A proline at the start of a helix, flanked by an aspartate and a lysine, marks the site considered here on a YlxR domain-containing protein from Gleimia. The designed partner is a minibinder of 94 residues. All structures and outcomes below are computed predictions, plausible but untested by experiment.

Target sequence: MANPVMRQCVGCHKVTDRTELVRCAYNAETDAIEVGLSHQLPGRGVWVHADPKCLQKGIRSRGFTRTLKLMDLSKTSACTVEAMQKLAADVLQYARCVLQQS

Starting binder sequence: HHQQQEEEEEEEEEEEETAPAMAYRDSDGNYWVEFKSSSAAAILGIDFLNYVEVAPEARAEFDRYAREGKELQVTFRRRNGKWVVIGMRVLPPQ

Structure prediction before any mutation:
Amino acid sequence: MANPVMRQCVGCHKVTDRTELVRCAYNAETDAIEVGLSHQLPGRGVWVHADPKCLQKGIRSRGFTRTLKLMDLSKTSACTVEAMQKLAADVLQYARCVLQQS
Amino acid sequence: HHQQQEEEEEEEEEEEETAPAMAYRDSDGNYWVEFKSSSAAAILGIDFLNYVEVAPEARAEFDRYAREGKELQVTFRRRNGKWVVIGMRVLPPQ
């Protein structure tokens, strides 16, 4: 049995089993940060609890864009308020559809 | 303390707003809303994903709909410079 793969939440900075987190990555085809597994959205990922507190902290600290190396491209549409709103909604919805156990 | 009591009397002015939103709880048990549009959030002067206070009588319903993932029309009343959720109803078209 392989050891759990640990990742740090961009919001709360706690290191946890990645199965408790949602992966987000930049999709250059859509110019957006999207929820997606490594084989669906290859490249650098950022991980976050599907928790509004962690999402707000990650967004306000620019943690998603910094971790994904998008801050030097500050004019991309992936970093707008509207994009962050959509990402937060997508993360929370993903958790309801995939991670929700009860 | 005194501000909370005085704000209760001031809120009888019926400073109320409604907006479409999703309800959430964070891992510490705090209450959050996610507005369905940034224009809705702007009307209340807060972020699209933000803490809210929830009036005690509305908490059970808030918690239920947060668990069920219902899109809501949420009613806020302004108290002491903050928006407090005082009611909600499920939006019919989904």
């Amino acid at each position: 049995m392989a050891n759990p793969v640990m990742r740090q939440c961009v919001g709360c900075h706690k290191v946890t089993d990645r199965t408790e987190l949602v992966r987000c990555a930049y999709n250059a085809e859509t110019d957006a940060i999207e929820v997606g597994l490594s084989h669906q959205l290859p490249g650098r990922g950022v991980w976050v609890h599907a928790d509004p507190k962690c999402l707000q902290k990650g967004i306000r600290s620019r943690g998603f864009t910094r971790t994904l190396k998008l801050m030097d491209l500050s004019k991309t549409s992936a970093c707008t308020v509207e994009a962050m709103q959509k990402l937060a909604a997508d993360v929370l919805q993903y958790a309801r559809c995939v991670l929700q156990q009860s | 303390h005194h501000q909370q009591q005085e704000e209760e009397e001031e809120e009888e002015e019926e400073e109320e707003e409604t907006a479409p939103a999703m309800a959430y709880r964070d891992s510490d048990g705090n209450y959050w809303v996610e507005f369905k549009s940034s224009s809705a959030a702007a009307i209340l002067g807060i972020d699209f994903l933000n803490y809210v206070e929830v009036a005690p009588e509305a908490r059970a319903e808030f918690d239920r709909y947060a668990r069920e993932g219902k899109e809501l029309q949420v009613t806020f009343r302004r108290r002491n410079g903050k928006w407090v959720v005082i009611g909600m109803r499920v939006l019919p078209p989904q």

In the starting design, the binder's Tyr24, Asp26, Trp32 and Leu49 gather around that proline, the target's Pro52. Nearby, binder Ser27 hydrogen-bonds to target Asp51, and binder Asp28 and Asp47 form salt bridges with target Lys53 and Arg60, respectively. Another helical stretch of the target presents Gln85, Ala88, Ala89, Leu92 and Arg96. Every replacement is made in the binder, and each variant is built from and compared with the incumbent, the best design so far.

What happens when Ser38Ala and Phe48Leu are made together?

The variant is expected to be a weaker binder, so the starting design stays. The binder's loop residue Phe48 rests against target Gln85 and Ala88, whereas leucine only grazes Gln85. In the binder's second helix, Ala38 loses the serine's faint contact with target Glu82 and Gln85, and elsewhere binder Tyr24 slips off target Pro52. Leucine probably covers too little of the surface under the ring, although the two replacements are not separated.

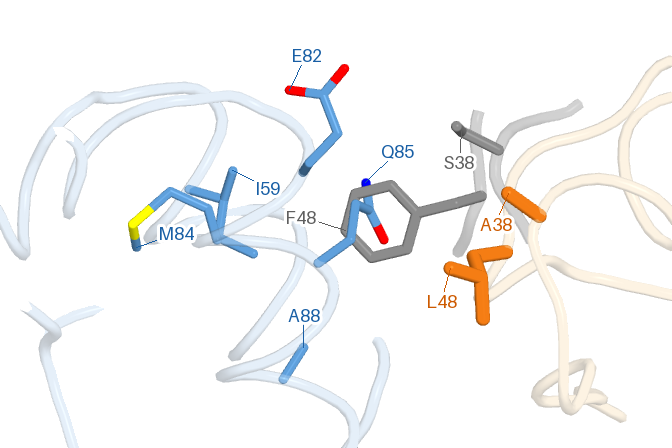
Phe48Leu and Ser38Ala near target Glu82, Gln85 and Ala88, with old side chains in gray, new ones in orange and target residues in blue. Each close-up shows one of several predicted models, with close polar atoms joined by dashes; a bond that most other predictions lack is treated as absent in the text.

How does the binder fare with Ala23Glu, Tyr24His and Asp26Asn, all in its first strand?

The combination is expected to hurt badly and is dropped. In the incumbent, Ala23 brushes target Arg96, Tyr24 lies against target Pro52, Leu92 and Arg96, and Asp26 meets target Pro52 and Lys53. The variant cannot be placed reliably on the target, so its contacts are unknown and no single replacement can be blamed.

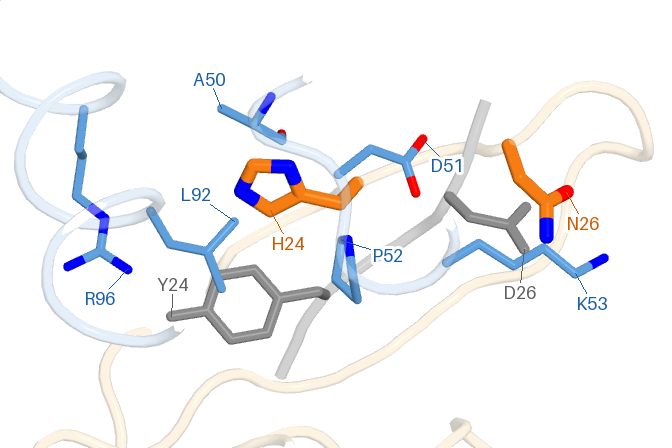
Asp26Asn and Tyr24His with target Asp51, Pro52, Lys53, Leu92 and Arg96.

What is the effect of Tyr24Glu, Asp26Val and Ser37Tyr?

This variant, too, is expected to be a much weaker binder and is set aside. It alters both first-strand side chains that rest on target Pro52, and it puts a bulky ring in a loop where serine just reaches target Gln85. No dependable bound arrangement emerges, which leaves the cause open.

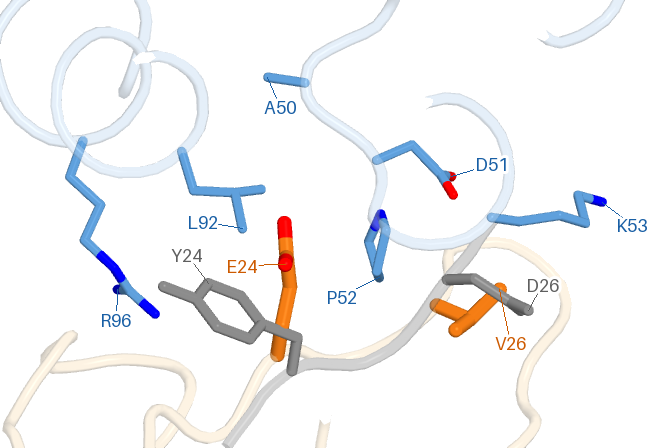
Asp26Val and Tyr24Glu with target Pro52, Lys53, Leu92 and Arg96.

What if Tyr24Glu comes with Ser38Ala and Ile46Met?

This set is expected to help, and all three replacements enter the incumbent. Binder Glu24 gives up the tyrosine's contact with target Pro52, but still leans on Leu92 and forms a salt bridge with Arg96. Ala38 only skims target Val81 and Gln85, loop position 46 has no lasting contact before or after, and binder Asp26 stops resting on target Lys53. The new charge pair is the likeliest source of the gain, though no variant isolates it.

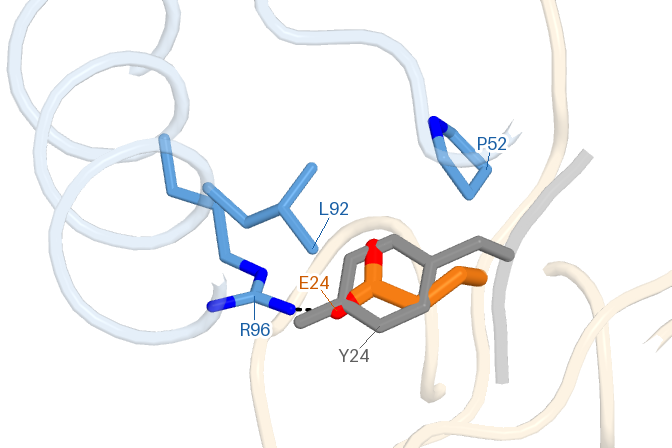
Tyr24Glu beside target Pro52, Leu92 and Arg96.

What do Val33Ile, in the second strand, and Ala58Leu, in the third helix, do together?

They are expected to make a stronger binder, and both are carried forward. Neither position holds a contact with the target before or after, so direct interactions do not explain the result. Binder Phe48 does gain contact with target Val81, which may reflect a small adjustment in how the binder sits.

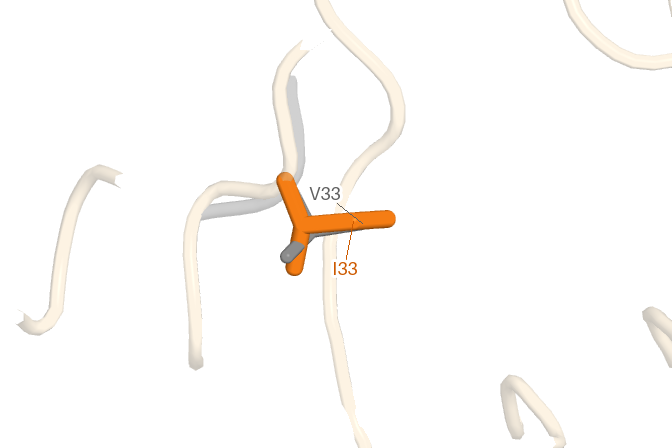
Val33Ile, with no target residue near enough to be drawn.

How do the loop replacements Asp28Glu and Asp47Tyr compare with the incumbent?

A far weaker binder is expected, and neither is kept. The two binder aspartates pair with target Lys53 and Arg60, respectively. Glutamate preserves the charge on a longer side chain, while tyrosine removes it. Losing the partner for Arg60 is a plausible cost, but the variant has no trustworthy modelled complex in which to check this.

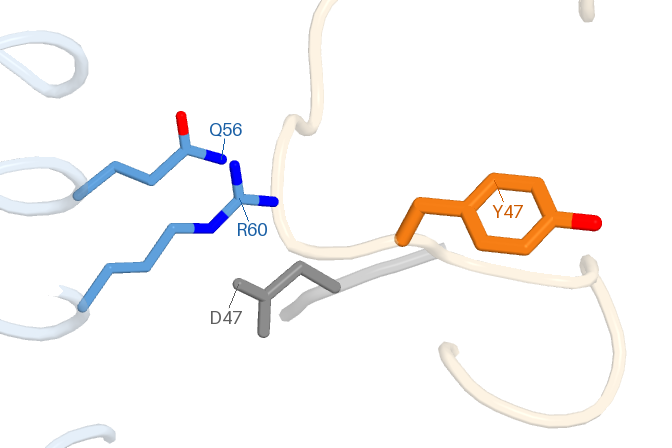
Asp47Tyr with target Gln56 and Arg60.

What follows from combining Met22Ala with Glu34Lys?

The pair is expected to hurt severely, leaving the incumbent in place. Met22, in the binder's first strand, lightly touches target Arg96, and Glu34, in the second, sits against target Ala89. How the variant would dock is uncertain. A lysine may be poorly suited to a nonpolar patch with an arginine nearby, but its effect cannot be told apart from the loss of methionine.

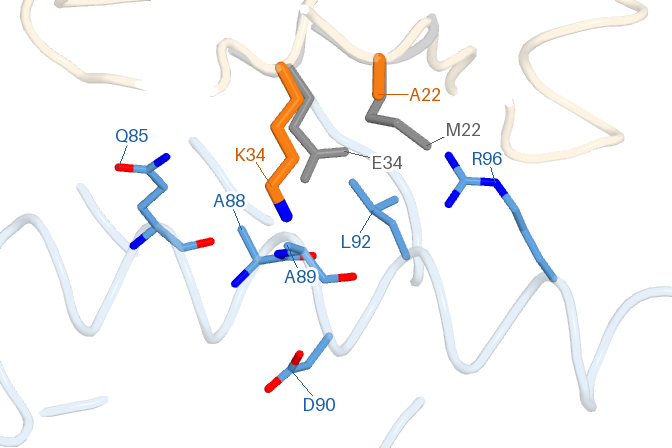
Glu34Lys and Met22Ala with target Ala88, Ala89, Leu92 and Arg96.

What does Asp28Asn do on its own?

It is expected to weaken binding, so the aspartate stays. Asparagine is about the same size but neutral, and the loop's salt bridge with target Lys53 fades to a glancing contact. The backbone hydrogen bond from binder Phe35 to target Gln85 also disappears. Since the shape changes so little, the negative charge appears to be what matters here.

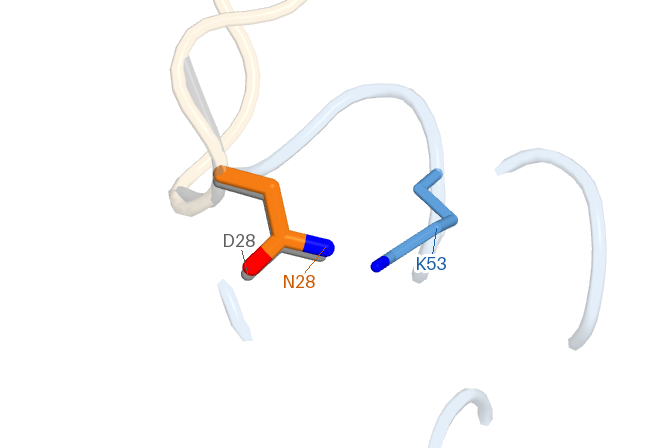
Asp28Asn beside target Lys53.

And what does Glu34Leu do on its own?

The variant is expected to be a much stronger binder and becomes the incumbent. Where glutamate rests on target Ala89 alone, leucine covers both Ala88 and Ala89, and binder Leu49 also settles against target Gln56. Alanine side chains offer a charged group nothing to pair with. Leucine probably succeeds by burying their methyl groups without the cost of stripping water from a charge, which also fits the poor showing of the variant carrying Lys34.

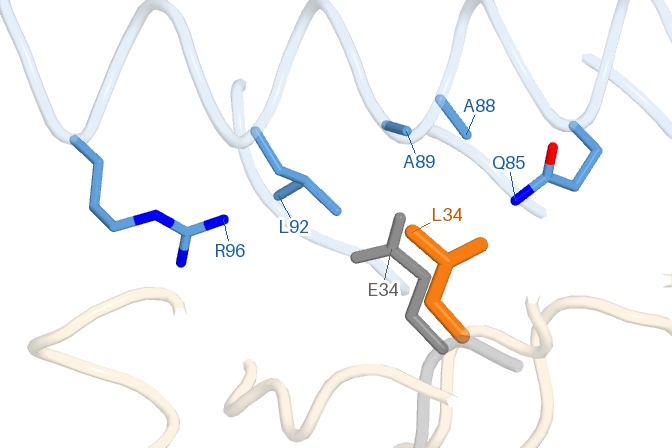
Glu34Leu with target Gln85, Ala88, Ala89 and Leu92.

Where do Arg25Ser, Asp26Glu and Asp47Tyr take the design?

They are expected to hurt greatly and are discarded. In the incumbent, Arg25 grazes target Pro52, Asp26 presses against it, and Asp47 pairs with target Arg60. The variant finds no convincing position on the target, so new contacts offer no explanation. Both variants containing Asp47Tyr fare badly, which casts suspicion on that replacement without isolating it.

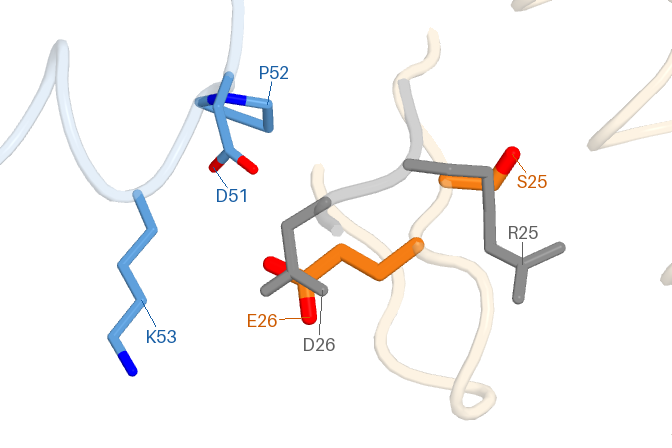
Asp26Glu and Arg25Ser with target Asp51, Pro52 and Lys53.

What happens if Glu24Tyr is paired with Leu49Thr?

Binding is expected to be much weaker, and the incumbent stands. Tyrosine regains target Pro52 but forfeits the salt bridge with Arg96. In the binder's third strand, Leu49 nestles against target Pro52, Leu55 and Gln56, while the shorter, more polar threonine keeps only the Pro52 contact and the backbone hydrogen bond to Gln56. Either loss could matter, and a new hydrogen bond from binder Ser27 to target Lys53 evidently fails to compensate.

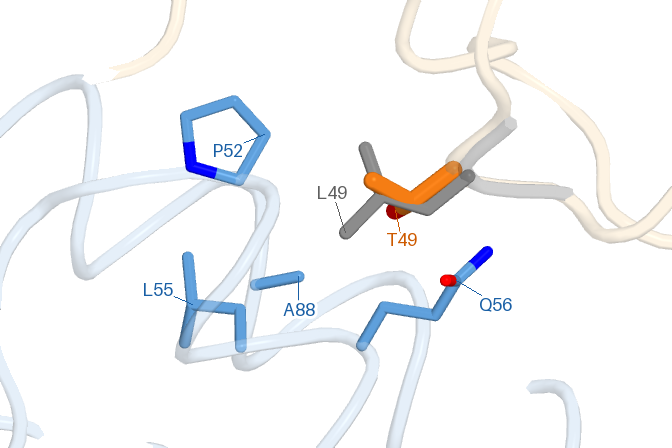
Leu49Thr with target Pro52, Leu55, Gln56 and Ala88.

How does the design respond to Arg25Val?

It is expected to bind about as well as before, and the replacement is not adopted. Either side chain at this first-strand position makes only marginal contact with target Pro52, which suggests that the arginine contributes little to the interface. Binder Glu24 gains contact with the same proline, to no clear benefit.

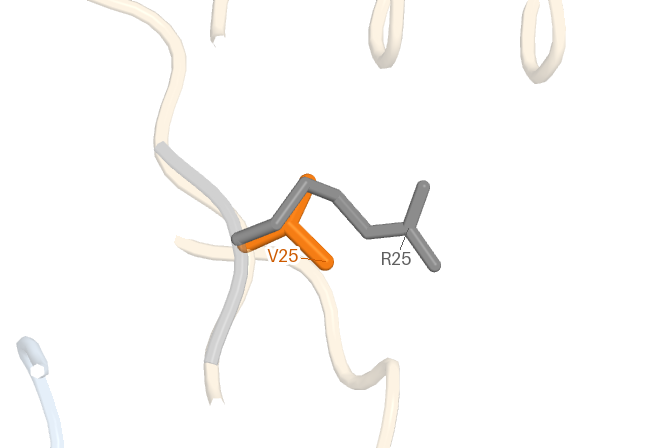
Arg25Val, with no target residue within drawing range.

What comes of replacing two neighbors, with Phe48Met and Leu49Gln?

The result is expected to be a far weaker binder and is not retained. In the incumbent, Phe48 lies among target Ile59, Val81, Met84 and Gln85, of which methionine keeps only Gln85. Gln49 preserves the backbone hydrogen bond to target Gln56 and adds a hydrogen bond to Gln85, but loses the leucine's close fit against Pro52, Leu55 and Gln56. Binder Leu34 also leaves target Ala89. The added polar bond seems a poor trade for so much nonpolar contact.

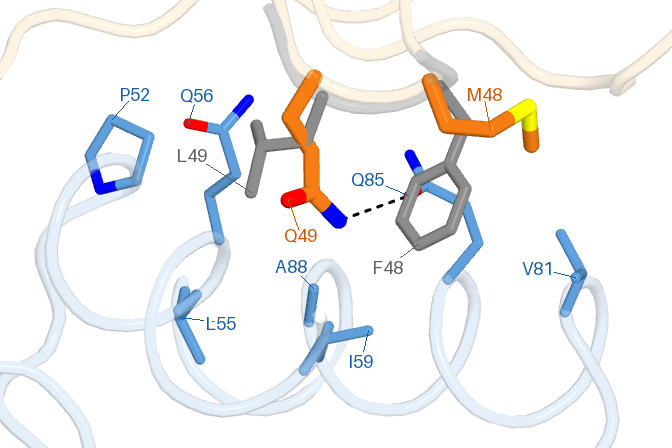
Leu49Gln and Phe48Met with target Pro52, Leu55, Gln56, Ile59, Val81 and Gln85.

What is the combined effect of Glu24Leu, Asp26Glu and Glu68Asp?

These replacements are expected to hurt, and none is carried forward. Leu24 touches target Pro52 and Leu92 but cannot form the salt bridge with Arg96. Glu26 only brushes target Asp51 and Pro52, where aspartate sits firmly on the proline, and binder Asp28 loses its pairing with target Lys53. Position 68, in the binder's third helix, stays at the fringe, grazing target Arg96 and now Gln100. The lost salt bridges are a reasonable explanation.

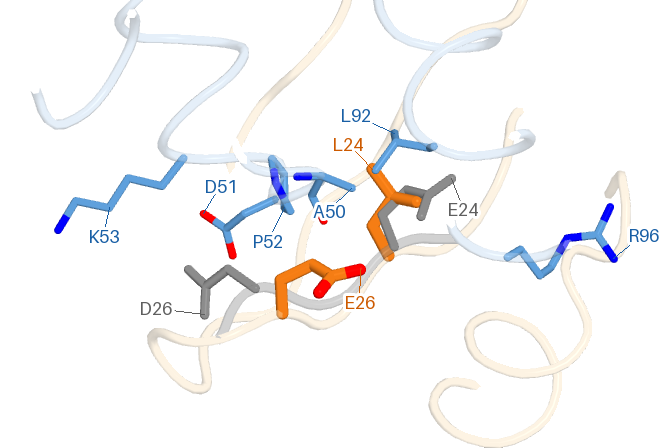
Asp26Glu and Glu24Leu with target Asp51, Pro52, Lys53, Leu92 and Arg96.

How does Gln4Glu, in the binder's first helix, affect binding?

No appreciable change is expected, and the incumbent keeps its glutamine. Neither residue makes sustained contact with the target, so the added charge presumably has nothing there to act on.

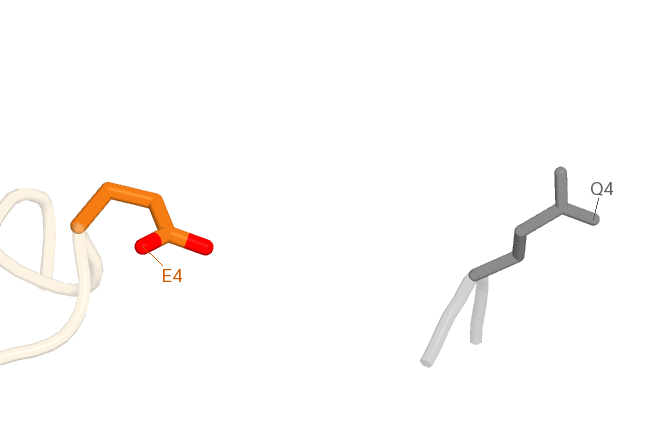
Gln4Glu, with no target residue close enough to appear.

What about Met22Lys, Leu49Ile and Ala66Gln together?

The variant is expected to roughly match the incumbent, which stays. Ile49 reproduces the leucine's contacts with target Pro52, Leu55 and Gln56, backbone hydrogen bond included. Position 66, in the binder's third helix, keeps its backbone hydrogen bond to target Arg96 despite the new side chain. Lys22 brings a like charge near that arginine, which methionine merely brushes, while binder Asp26 regains contact with target Lys53. Small effects may be cancelling.

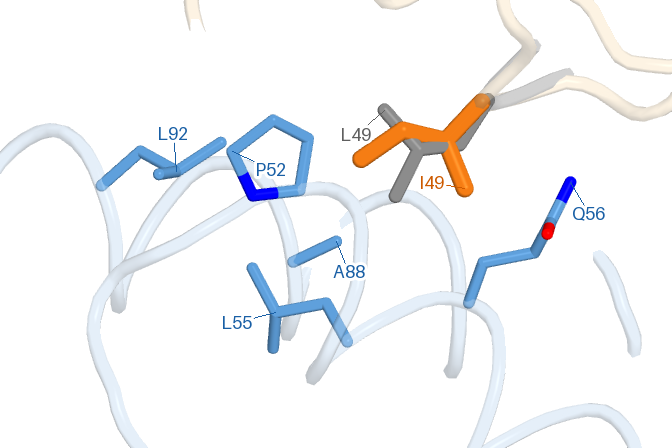
Leu49Ile with target Pro52, Leu55, Gln56, Ala88 and Leu92.

What is the effect of Ser27Thr?

It is expected to neither help nor hurt, and serine is retained. Both loop residues carry a hydroxyl group, and both make side-chain and backbone hydrogen bonds to target Asp51. Threonine's extra methyl group appears to be tolerated without adding anything.

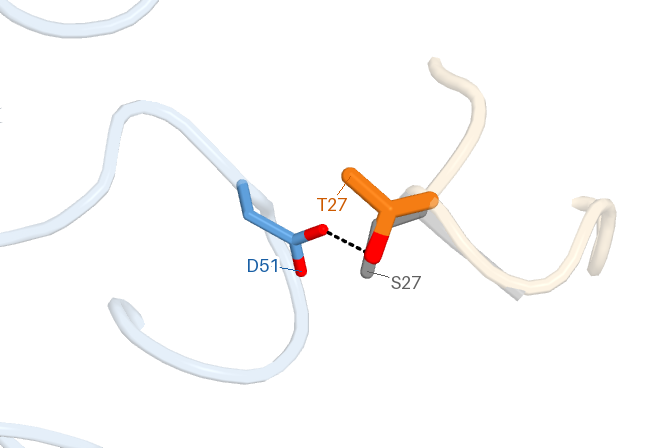
Ser27Thr beside target Asp51.

The best design overall is the incumbent established by Glu34Leu, which also carries Tyr24Glu, Val33Ile, Ser38Ala, Ile46Met and Ala58Leu. It is expected to be a much stronger binder than the starting design, and its interface is predicted with confidence.

Final binder sequence: HHQQQEEEEEEEEEEEETAPAMAERDSDGNYWILFKSASAAAILGMDFLNYVEVAPELRAEFDRYAREGKELQVTFRRRNGKWVVIGMRVLPPQ

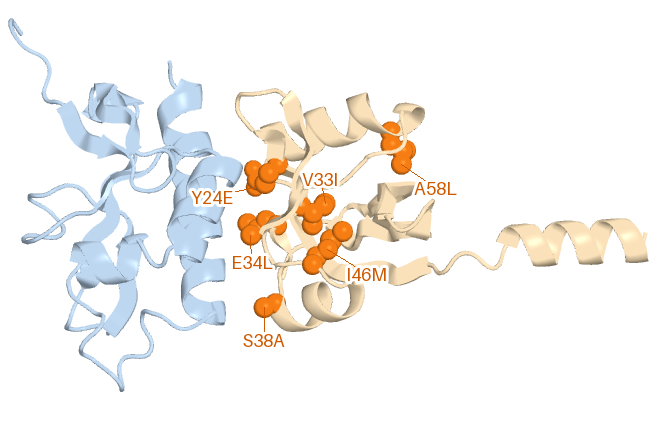
The whole final complex, with the target in pale blue, the binder in pale orange and the side chains that differ from the start as orange spheres.

For this target, the predictions favor a nonpolar center bordered by acidic side chains. The clearest preference is for leucine at binder position 34, over target Ala88 and Ala89. Variants with several replacements also point to phenylalanine at 48, reaching target Ile59, Val81 and Met84, and to leucine or isoleucine at 49, against target Pro52, Leu55 and Gln56. Binder Trp32 covers target Pro52, Lys53 and Gln56, but is never varied.

Around that center, the predictions favor aspartate at binder position 28 for target Lys53, and serine or threonine at 27 for target Asp51. With less direct support, they favor glutamate at 24 for target Arg96, aspartate at 47 for target Arg60, and aspartate at 26 against target Pro52, despite the like charge of nearby Asp51. They argue against a charged side chain at binder position 34, smaller or more polar ones at 48 and 49, and replacements that leave the target's Lys53, Arg60 or Arg96 without an acidic partner.